The site on this target, a SUKH-3 domain-containing protein from Streptomyces, poses a mixed chemical problem: acidic side chains and histidines lie among hydrophobic ones, and covering a polar group costs it contact with water. The structures and outcomes here are computed, so they are plausible guesses rather than measurements.

Target sequence: MLVPPPGPFDAAVRFITTYGLLNLTHPSDPESKLITNPTGGYEGDFGEIADLSRELGKRLFRIGYDLPDAGIFVVAEDGEFYCIHHAGVHYLGSDEFEFFGNWVKGDMQSV

Starting antibody Fv: VH: EVKLEESGGGLVQPGRSMKLSCVASGFTSSRYLANWVRQSPEKGLEWIAQIFNSDFSYETYYSDSVKGRFTISRDDSKSSVYLQMKNLRSEDMGIYYCTWERYSSENWGQGTSVTVSS VL: DVVMTQTPLSLPVSLGDQASISCRSSQSLVGLYGTTYLHWYLQKPGQSPKLLIHRASNRASGVPDRFSGSGSGTDFTLKISRVEAEDLGVYFCSQTLRHPHTFGGGTKLELK

Folding the sequences together gives this model.
């Protein structure tokens, strides 16, 4: 397992250990997948995540992505979930159940 | 300056194989998604394959017309994307473009010609 | 597959004219995050296509403001307010919401 440059905080560890390495198909769109992947790219540039972390004032940890839309999912140290996408940053909920549910329903708040 | 250079095209017999290459410079290509698109008089512009970057575990997608015969790959250390084409058919003839896309940016190569002679 | 239908197939113009090109998709191009995945390209003779408009209405870098894109859902329009000689060529729309990505058949903008 690759260890991200900053050490993971408790919310990230709990999510990774519970939901890591899942490949979830959207129930209404078989081409859409949510991938929980605790291994981030080792090429090391988390610039968009670092920018959002600075803006929110919270530590963030990458937990996965979706395809083909190409959103990057992060969890904050307070348990909140966000998506970094080229259309913008979106809030996805305050716990994992809201996160998965909001992704399925398309209920995302622009930040 | 942005520069894309495709290579590897030419004349090939039906049933044979060919590998196309595309080298990028002038932008950080490892942050981009890459595609192959071909153009022919019969079908116009036709998307062929896509490979995502390392942020998305290099996931790949193919059009049904080439699935199982073509393989897209990339080597970020060489700023390159490839298309391995096997069991070529006459309908595969055309000009093949590599494209690199990220958000509002999209770069197209000048194309390399593939001719499949019967 | 998402079918992209362009009209007209050929658009004869005089320099300085307004031009309008239509693109219709067989299904909505609005994705999960509210983005419209419709793009416009110009291909000049002997050249590869070049991005003009991304996500329905956003001009790509270096594209003159005489080009504008509009529309939503399934109906899209590219407008050129004053056609110049460098604008002649074939215009394509494309969608990238669904695999396979698909292109329209093209609209040739040519002198009368």
């Amino acid at each position: 397992m690759l260890v991200p440059p900053p050490g993971p905080f408790d919310a990230a560890v709990r999510f990774i250990t519970t939901y890591g390495l899942l490949n979830l198909t959207h129930p209404s769109d078989p081409e859409s997948k949510l991938i929980t992947n605790p291994t981030g790219g080792y090429e090391g540039d988390f610039g968009e995540i670092a920018d959002l972390s600075r803006e929110l004032g919270k530590r963030l940890f990458r937990i996965g992505y979706d395809l083909p839309d190409a959103g990057i999912f992060v969890v904050a140290e307070d348990g909140e979930f966000y998506c970094i996408h080229h259309a913008g940053v979106h809030y996805l909920g305050s716990d994992e159940f809201e996160f998965f549910g909001n992704w399925v329903k398309g209920d995302m708040q622009s930040v | 300056e942005v520069k894309l250079e495709e290579s590897g095209g030419g004349l090939v017999q039906p049933g044979r194989s060919m590998k196309l290459s595309c080298v990028a410079s002038g932008f950080t290509s490892s942050r981009y998604l890459a595609n192959w698109v071909r153009q022919s008089p019969e079908k116009g512009l036709e998307w062929i394959a896509q490979i995502f970057n390392s942020d998305f575990s290099y996931e790949t997608y193919y059009s049904d017309s080439v699935k199982g015969r073509f393989t897209i790959s990339r080597d970020d250390s060489k700023s390159s994307v490839y298309l391995q084409m096997k069991n070529l058919r006459s309908e595969d003839m055309g000009i093949y473009y590599c494209t690199w896309e990220r958000y509002s940016s999209e770069n197209w190569g000048q194309g390399t010609s593939v001719t499949v002679s019967s | 597959d998402v079918v992209m239908t362009q009209t007209p197939l050929s658009l004869p113009v005089s320099l300085g004219d307004q031009a309008s090109i239509s693109c219709r998709s067989s299904q909505s191009l609005v994705g999960l995050y509210g983005t419209t995945y419709l793009h416009w390209y110009l291909q000049k003779p002997g050249q590869s296509p070049k991005l003009l408009i991304h996500r329905a209405s956003n001009r790509a870098s270096g594209v003159p403001d005489r080009f504008s894109g509009s529309g939503s859902g399934t109906d899209f329009t590219l407008k050129i307010s004053r056609v110049e000689a460098e604008d002649l060529g074939v215009y394509f729309c494309s969608q990238t919401l669904r695999h396979p990505h698909t292109f329209g058949g093209g609209t040739k903008l040519e002198l009368k």

H: and L: mark the antibody's heavy and light chains, each numbered sequentially; target residues have no prefix. Each variant is made from and compared with the working design, the best so far.

## Variant 1

Q: In CDR-H2, H:Asp55 forms a salt bridge with Arg62; in CDR-H3, H:Ser104 has no lasting contact. Should I worry that H:D55S and H:S104E might wreck binding?

A: No, predicted binding improves, and this becomes the working design. H:Ser55 trades the salt bridge for a hydrogen bond to Asp45, while H:Glu104 finds no partner. Neither mutation can be credited alone.

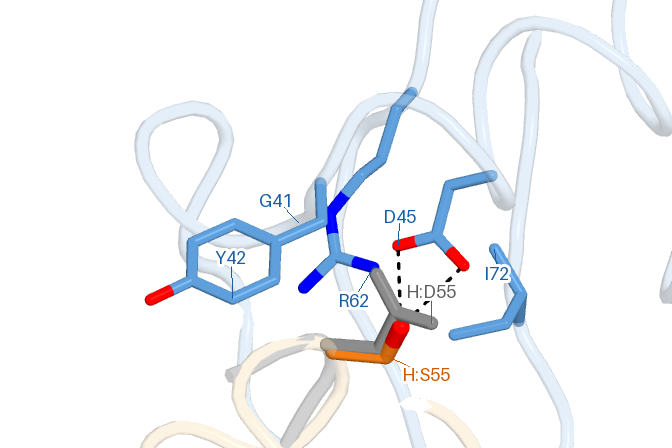
H:D55S, with the old side chain gray, the new one orange, and target residues including Asp45 and Arg62 blue. Here and below, any dashes link polar atoms that lie close in one sampled model; the description keeps to bonds found in a majority of the models.

## Variant 2

Q: In CDR-L1, L:Gly31 grazes Asp69 and L:Thr35 rests against His86. Does the antibody attach better after L:G31D and L:T35L?

A: No, it is predicted to attach far less well. L:Leu35 shifts to Ala87, and L:Asp31 sits near Asp69, where like charges probably repel.

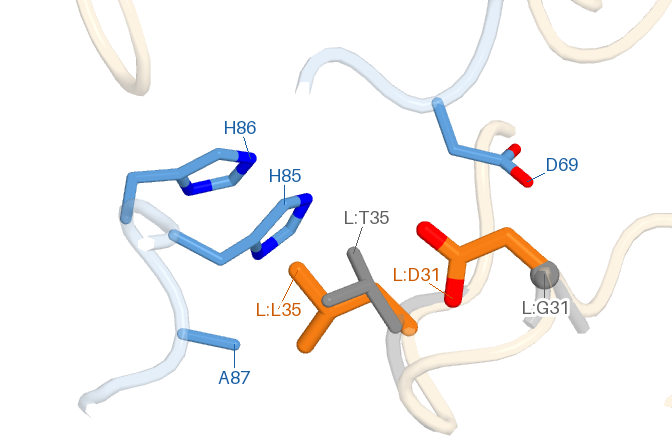
L:G31D and L:T35L with Asp69, His86 and Ala87.

## Variant 3

Q: L:Gly31 skims Asp69, while L:Leu32 makes a backbone hydrogen bond to it and touches Trp103 and Met108. Can I order L:G31R and L:L32W without losing binding?

A: Yes, predicted binding holds steady, though the working design stays unchanged. L:Arg31 pairs with Asp29 and Asp69, but L:Trp32 lacks the Asp69 and Trp103 contacts, so gains and losses may cancel.

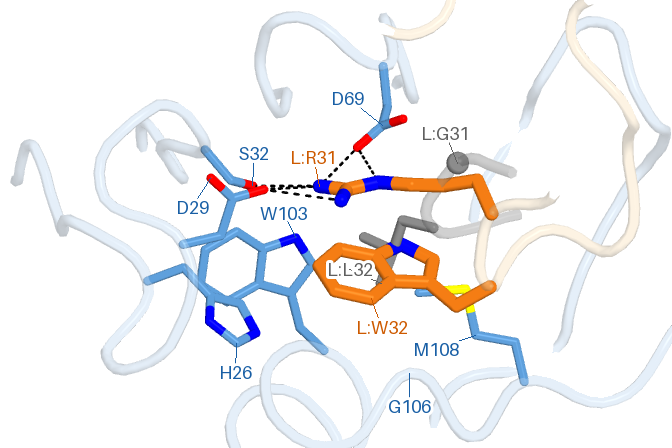
L:G31R and L:L32W with Asp29, Asp69, Trp103 and Met108.

## Variant 4

Q: In CDR-L1, L:Tyr33 hydrogen-bonds to Asp66 amid Asp69, Cys83, His85, His90 and Met108; L:Tyr37 hydrogen-bonds to His86. Is L:Y33N with L:Y37Q affinity-enhancing or affinity-reducing?

A: It is expected to be strongly reducing. L:Asn33 offers only a hydrogen bond to His85, and L:Gln37 hardly reaches His86. Emptying the pocket around L:Tyr33 is a likely cost.

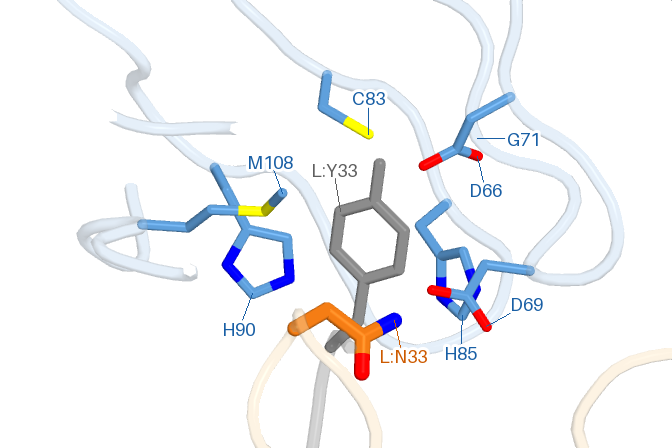
L:Y33N with Asp66, His85 and His90.

## Variant 5

Q: In CDR-H2, H:Phe52 covers Leu67 and Pro68, while H:Ser55 and H:Ser57 hydrogen-bond to Asp45 and Tyr65, respectively. Should I worry about H:F52R, H:S55D and H:S57I?

A: Yes, binding is predicted to worsen greatly. H:Arg52 makes only glancing contact, and H:Asp55 and H:Ile57 touch other residues without those hydrogen bonds. Neighboring H:Phe56 also leaves Leu67, suggesting disrupted hydrophobic packing.

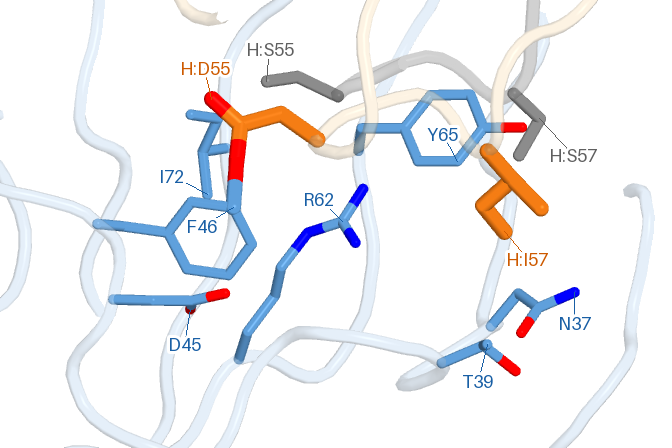
H:S55D and H:S57I with Asn37, Asp45 and Tyr65.

## Variant 6

Q: H:Ser55 bonds to Asp45, L:Tyr33 bonds to Asp66, and L:His99 in CDR-L3 brushes Glu31 and Pro68. Could you say whether H:S55V, L:Y33F and L:H99N improve attachment?

A: No, modelled attachment is far weaker. H:Val55 and L:Phe33 still nestle against the target, and L:Asn99 adds a backbone hydrogen bond to Glu31. Losing the hydroxyls that partner both aspartates may outweigh this.

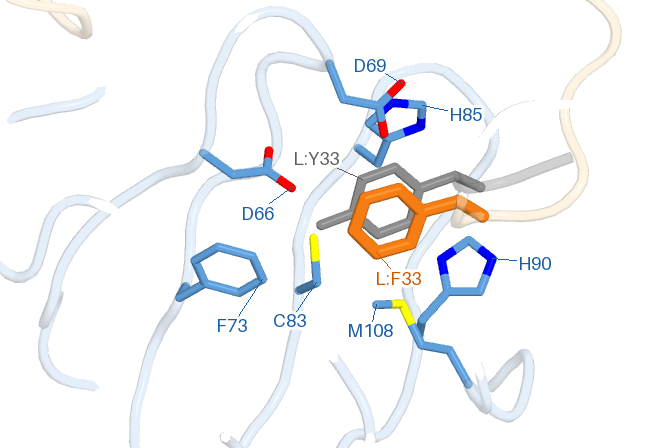
L:Y33F with Asp66, Phe73 and Cys83.

## Variant 7

Q: H:Ser55 bonds to Asp45 and L:Tyr37 to His86, while H:Glu104 has no stable partner. Can I safely order H:S55D, H:E104D and L:Y37E?

A: Yes, binding is expected to hold, though these mutations are not carried forward. H:Asp55 approaches the like-charged Asp45, L:Glu37 scarcely meets His86, and H:Arg102 loses its salt bridge to Glu48. The contacts do not explain this tolerance.

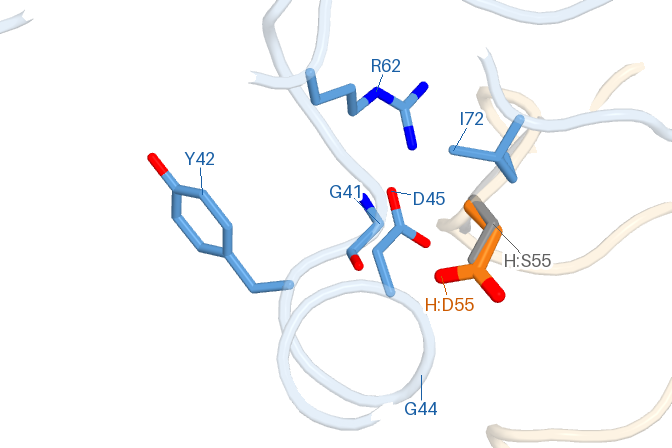
H:S55D with Gly41, Asp45 and Arg62.

## Variant 8

Q: H:Tyr58 in CDR-H2 makes no consistent contact; in CDR-L3, L:Leu97 grazes Pro68 and L:Arg98 pairs with Asp29. Do H:Y58G, L:L97M and L:R98K enhance or reduce affinity?

A: They are expected to reduce it. These positions keep their contact pattern, but hydrogen bonds to Asp45 and His86 vanish elsewhere. The cause is unclear; glycine might loosen CDR-H2.

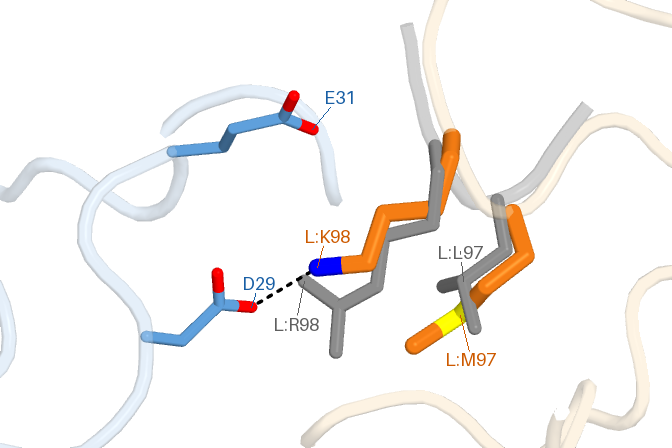
L:L97M and L:R98K with Asp29 and Glu31.

## Variant 9

Q: H:Ser57 bonds to Tyr65, H:Tyr103 in CDR-H3 leans on His86, and L:Leu32 meets Asp69, Trp103 and Met108. Should I worry about H:S57E, H:Y103K and L:L32R?

A: No, predicted binding improves, and all three enter the working design. H:Glu57 hydrogen-bonds to Asn37 and Tyr65, and H:Lys103 pairs with Glu48. L:Arg32 forms salt bridges with Asp66 and Asp69 while still lying against Trp103 and Met108. Matching charges while preserving that packing probably helps, though no mutation is isolated.

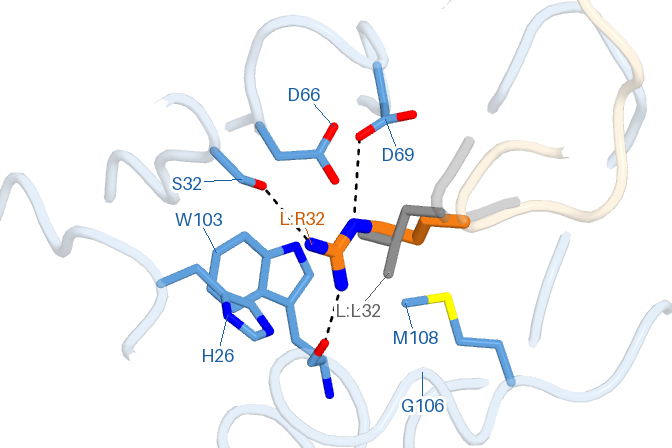
L:L32R with Asp66, Asp69, Trp103 and Met108.

## Variant 10

Q: L:Tyr33 hydrogen-bonds to Asp66, and L:Leu97 skims Pro68 and Asp69. Does the antibody attach better after L:Y33F and L:L97F?

A: No, it is predicted to attach less well. L:Phe97 remains peripheral, while L:Phe33 keeps most ring contacts but loses Asp66, suggesting that the hydroxyl matters.

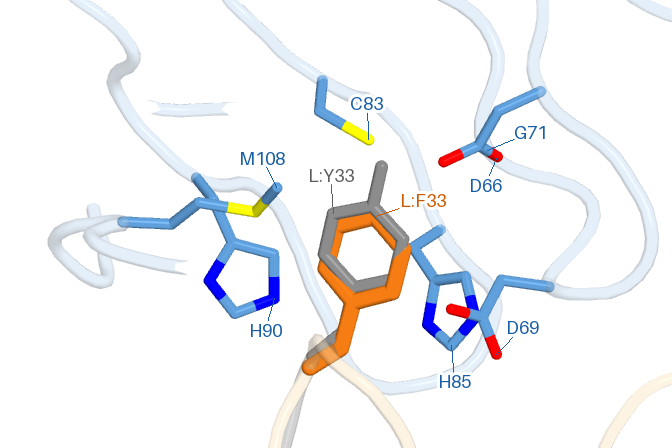
L:Y33F with Asp66, His85 and His90.

## Variant 11

Q: H:Phe56 covers Tyr65, Leu67, Ala70 and Ile72; H:Arg102 pairs with Glu48, and L:Arg98 with Asp29. Can I order H:F56L, H:R102K and L:R98A without losing binding?

A: No, predicted binding drops sharply. H:Leu56 misses Ile72, and both salt bridges disappear, so all three mutations may contribute. Lysine retains the charge but perhaps lacks arginine's reach.

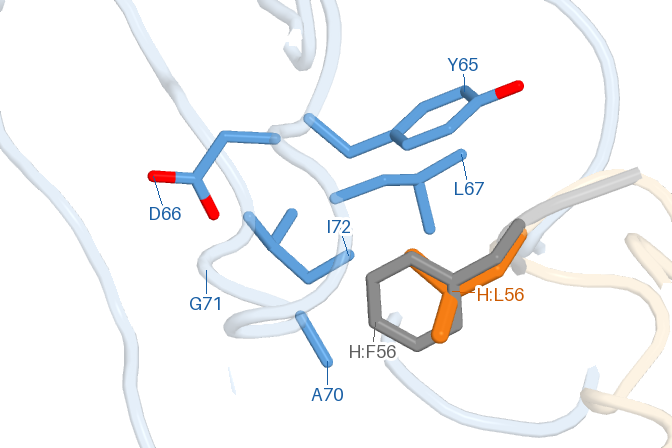
H:F56L with Tyr65, Leu67, Ala70 and Ile72.

## Variant 12

Q: H:Phe56 spans the Tyr65 and Ile72 patch, L:Tyr33 fills the pocket beside Asp66, and L:Tyr37 bonds to His85 and His86. Do H:F56V, L:Y33S and L:Y37T enhance or reduce affinity?

A: A large reduction is expected. H:Val56 loses Ile72, L:Ser33 retains only His90 and Met108, and L:Thr37 disengages. These small side chains probably cannot fill the space the rings leave.

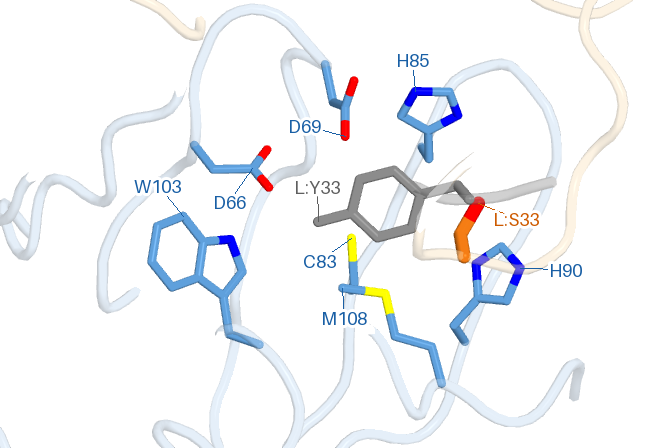
L:Y33S with Asp66, His90 and Met108.

## Variant 13

Q: H:Phe52 rests on Leu67, and L:Leu97 brushes Pro68 and Asp69. Should I worry about H:F52G and L:L97I?

A: Yes, predicted binding is far worse. L:Ile97 stays marginal, while H:Gly52 loses hold of Leu67. Uncovering that hydrophobic side chain, perhaps with added loop flexibility, is the likely reason.

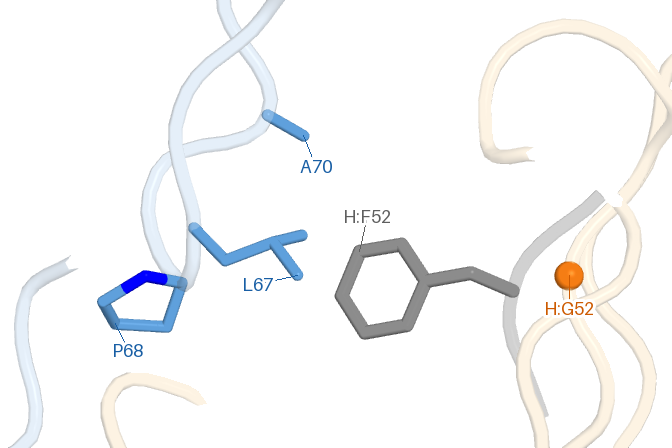
H:F52G with Leu67, Pro68 and Ala70.

## Variant 14

Q: H:Glu57 bonds to Asn37 and Tyr65, H:Arg102 pairs with Glu48, and L:Tyr37 bonds to His85 and His86. Could you say whether H:E57T, H:R102K and L:Y37L improve attachment?

A: No, modelled attachment weakens. H:Thr57 keeps only the Tyr65 bond, L:Leu37 just grazes His86, and neither H:Lys102 nor H:Lys103 forms a salt bridge with Glu48. These polar losses plausibly add up.

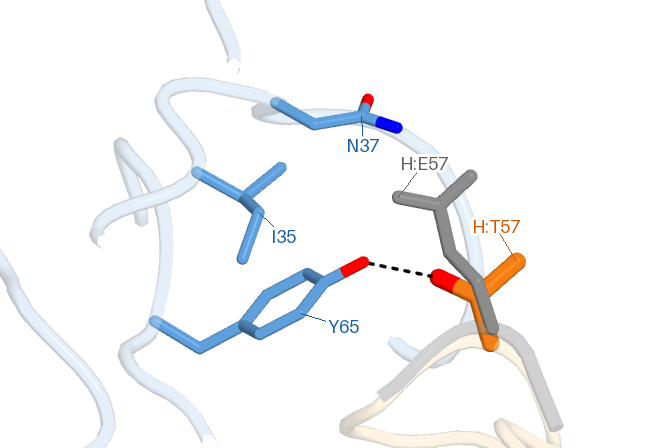
H:E57T with Ile35, Asn37 and Tyr65.

## What this target wants

The best design is variant 9, carrying H:D55S, H:S57E, H:Y103K, H:S104E and L:L32R. It is predicted to bind far better than the start.

Final sequence: VH: EVKLEESGGGLVQPGRSMKLSCVASGFTSSRYLANWVRQSPEKGLEWIAQIFNSSFEYETYYSDSVKGRFTISRDDSKSSVYLQMKNLRSEDMGIYYCTWERKESENWGQGTSVTVSS VL: DVVMTQTPLSLPVSLGDQASISCRSSQSLVGRYGTTYLHWYLQKPGQSPKLLIHRASNRASGVPDRFSGSGSGTDFTLKISRVEAEDLGVYFCSQTLRHPHTFGGGTKLELK

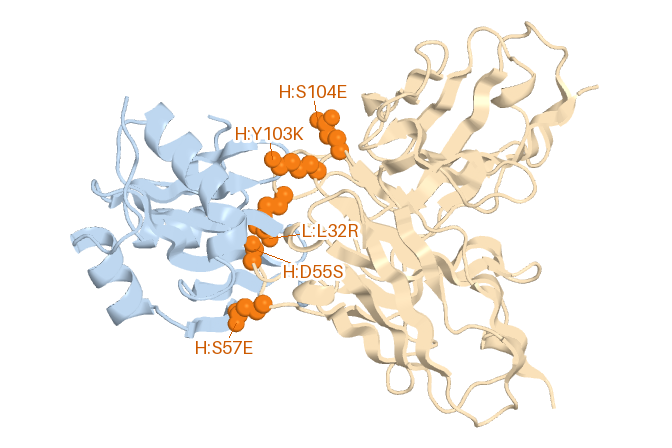
The final complex, with the target pale blue, the binder pale orange and mutated side chains as orange spheres.

The predictions favor aromatic anchors: H:Phe52 and H:Phe56 over the Leu67 patch, and L:Tyr33 in its pocket with a hydroxyl for Asp66. Around these, they favor long positive side chains, with L:Arg32 facing Asp66 and Asp69, L:Arg98 facing Asp29, and H:Arg102 and H:Lys103 facing Glu48. H:Ser55, H:Glu57 and L:Tyr37 supply hydrogen bonds, although one variant replaces the serine and tyrosine without evident cost.

Because mutations come in groups, these individual roles are inferences. Overall, the predictions argue against shrinking the aromatic anchors, removing the L:Tyr33 hydroxyl, placing an acid at L:31 beside Asp69, or leaving Glu48 without a positive partner.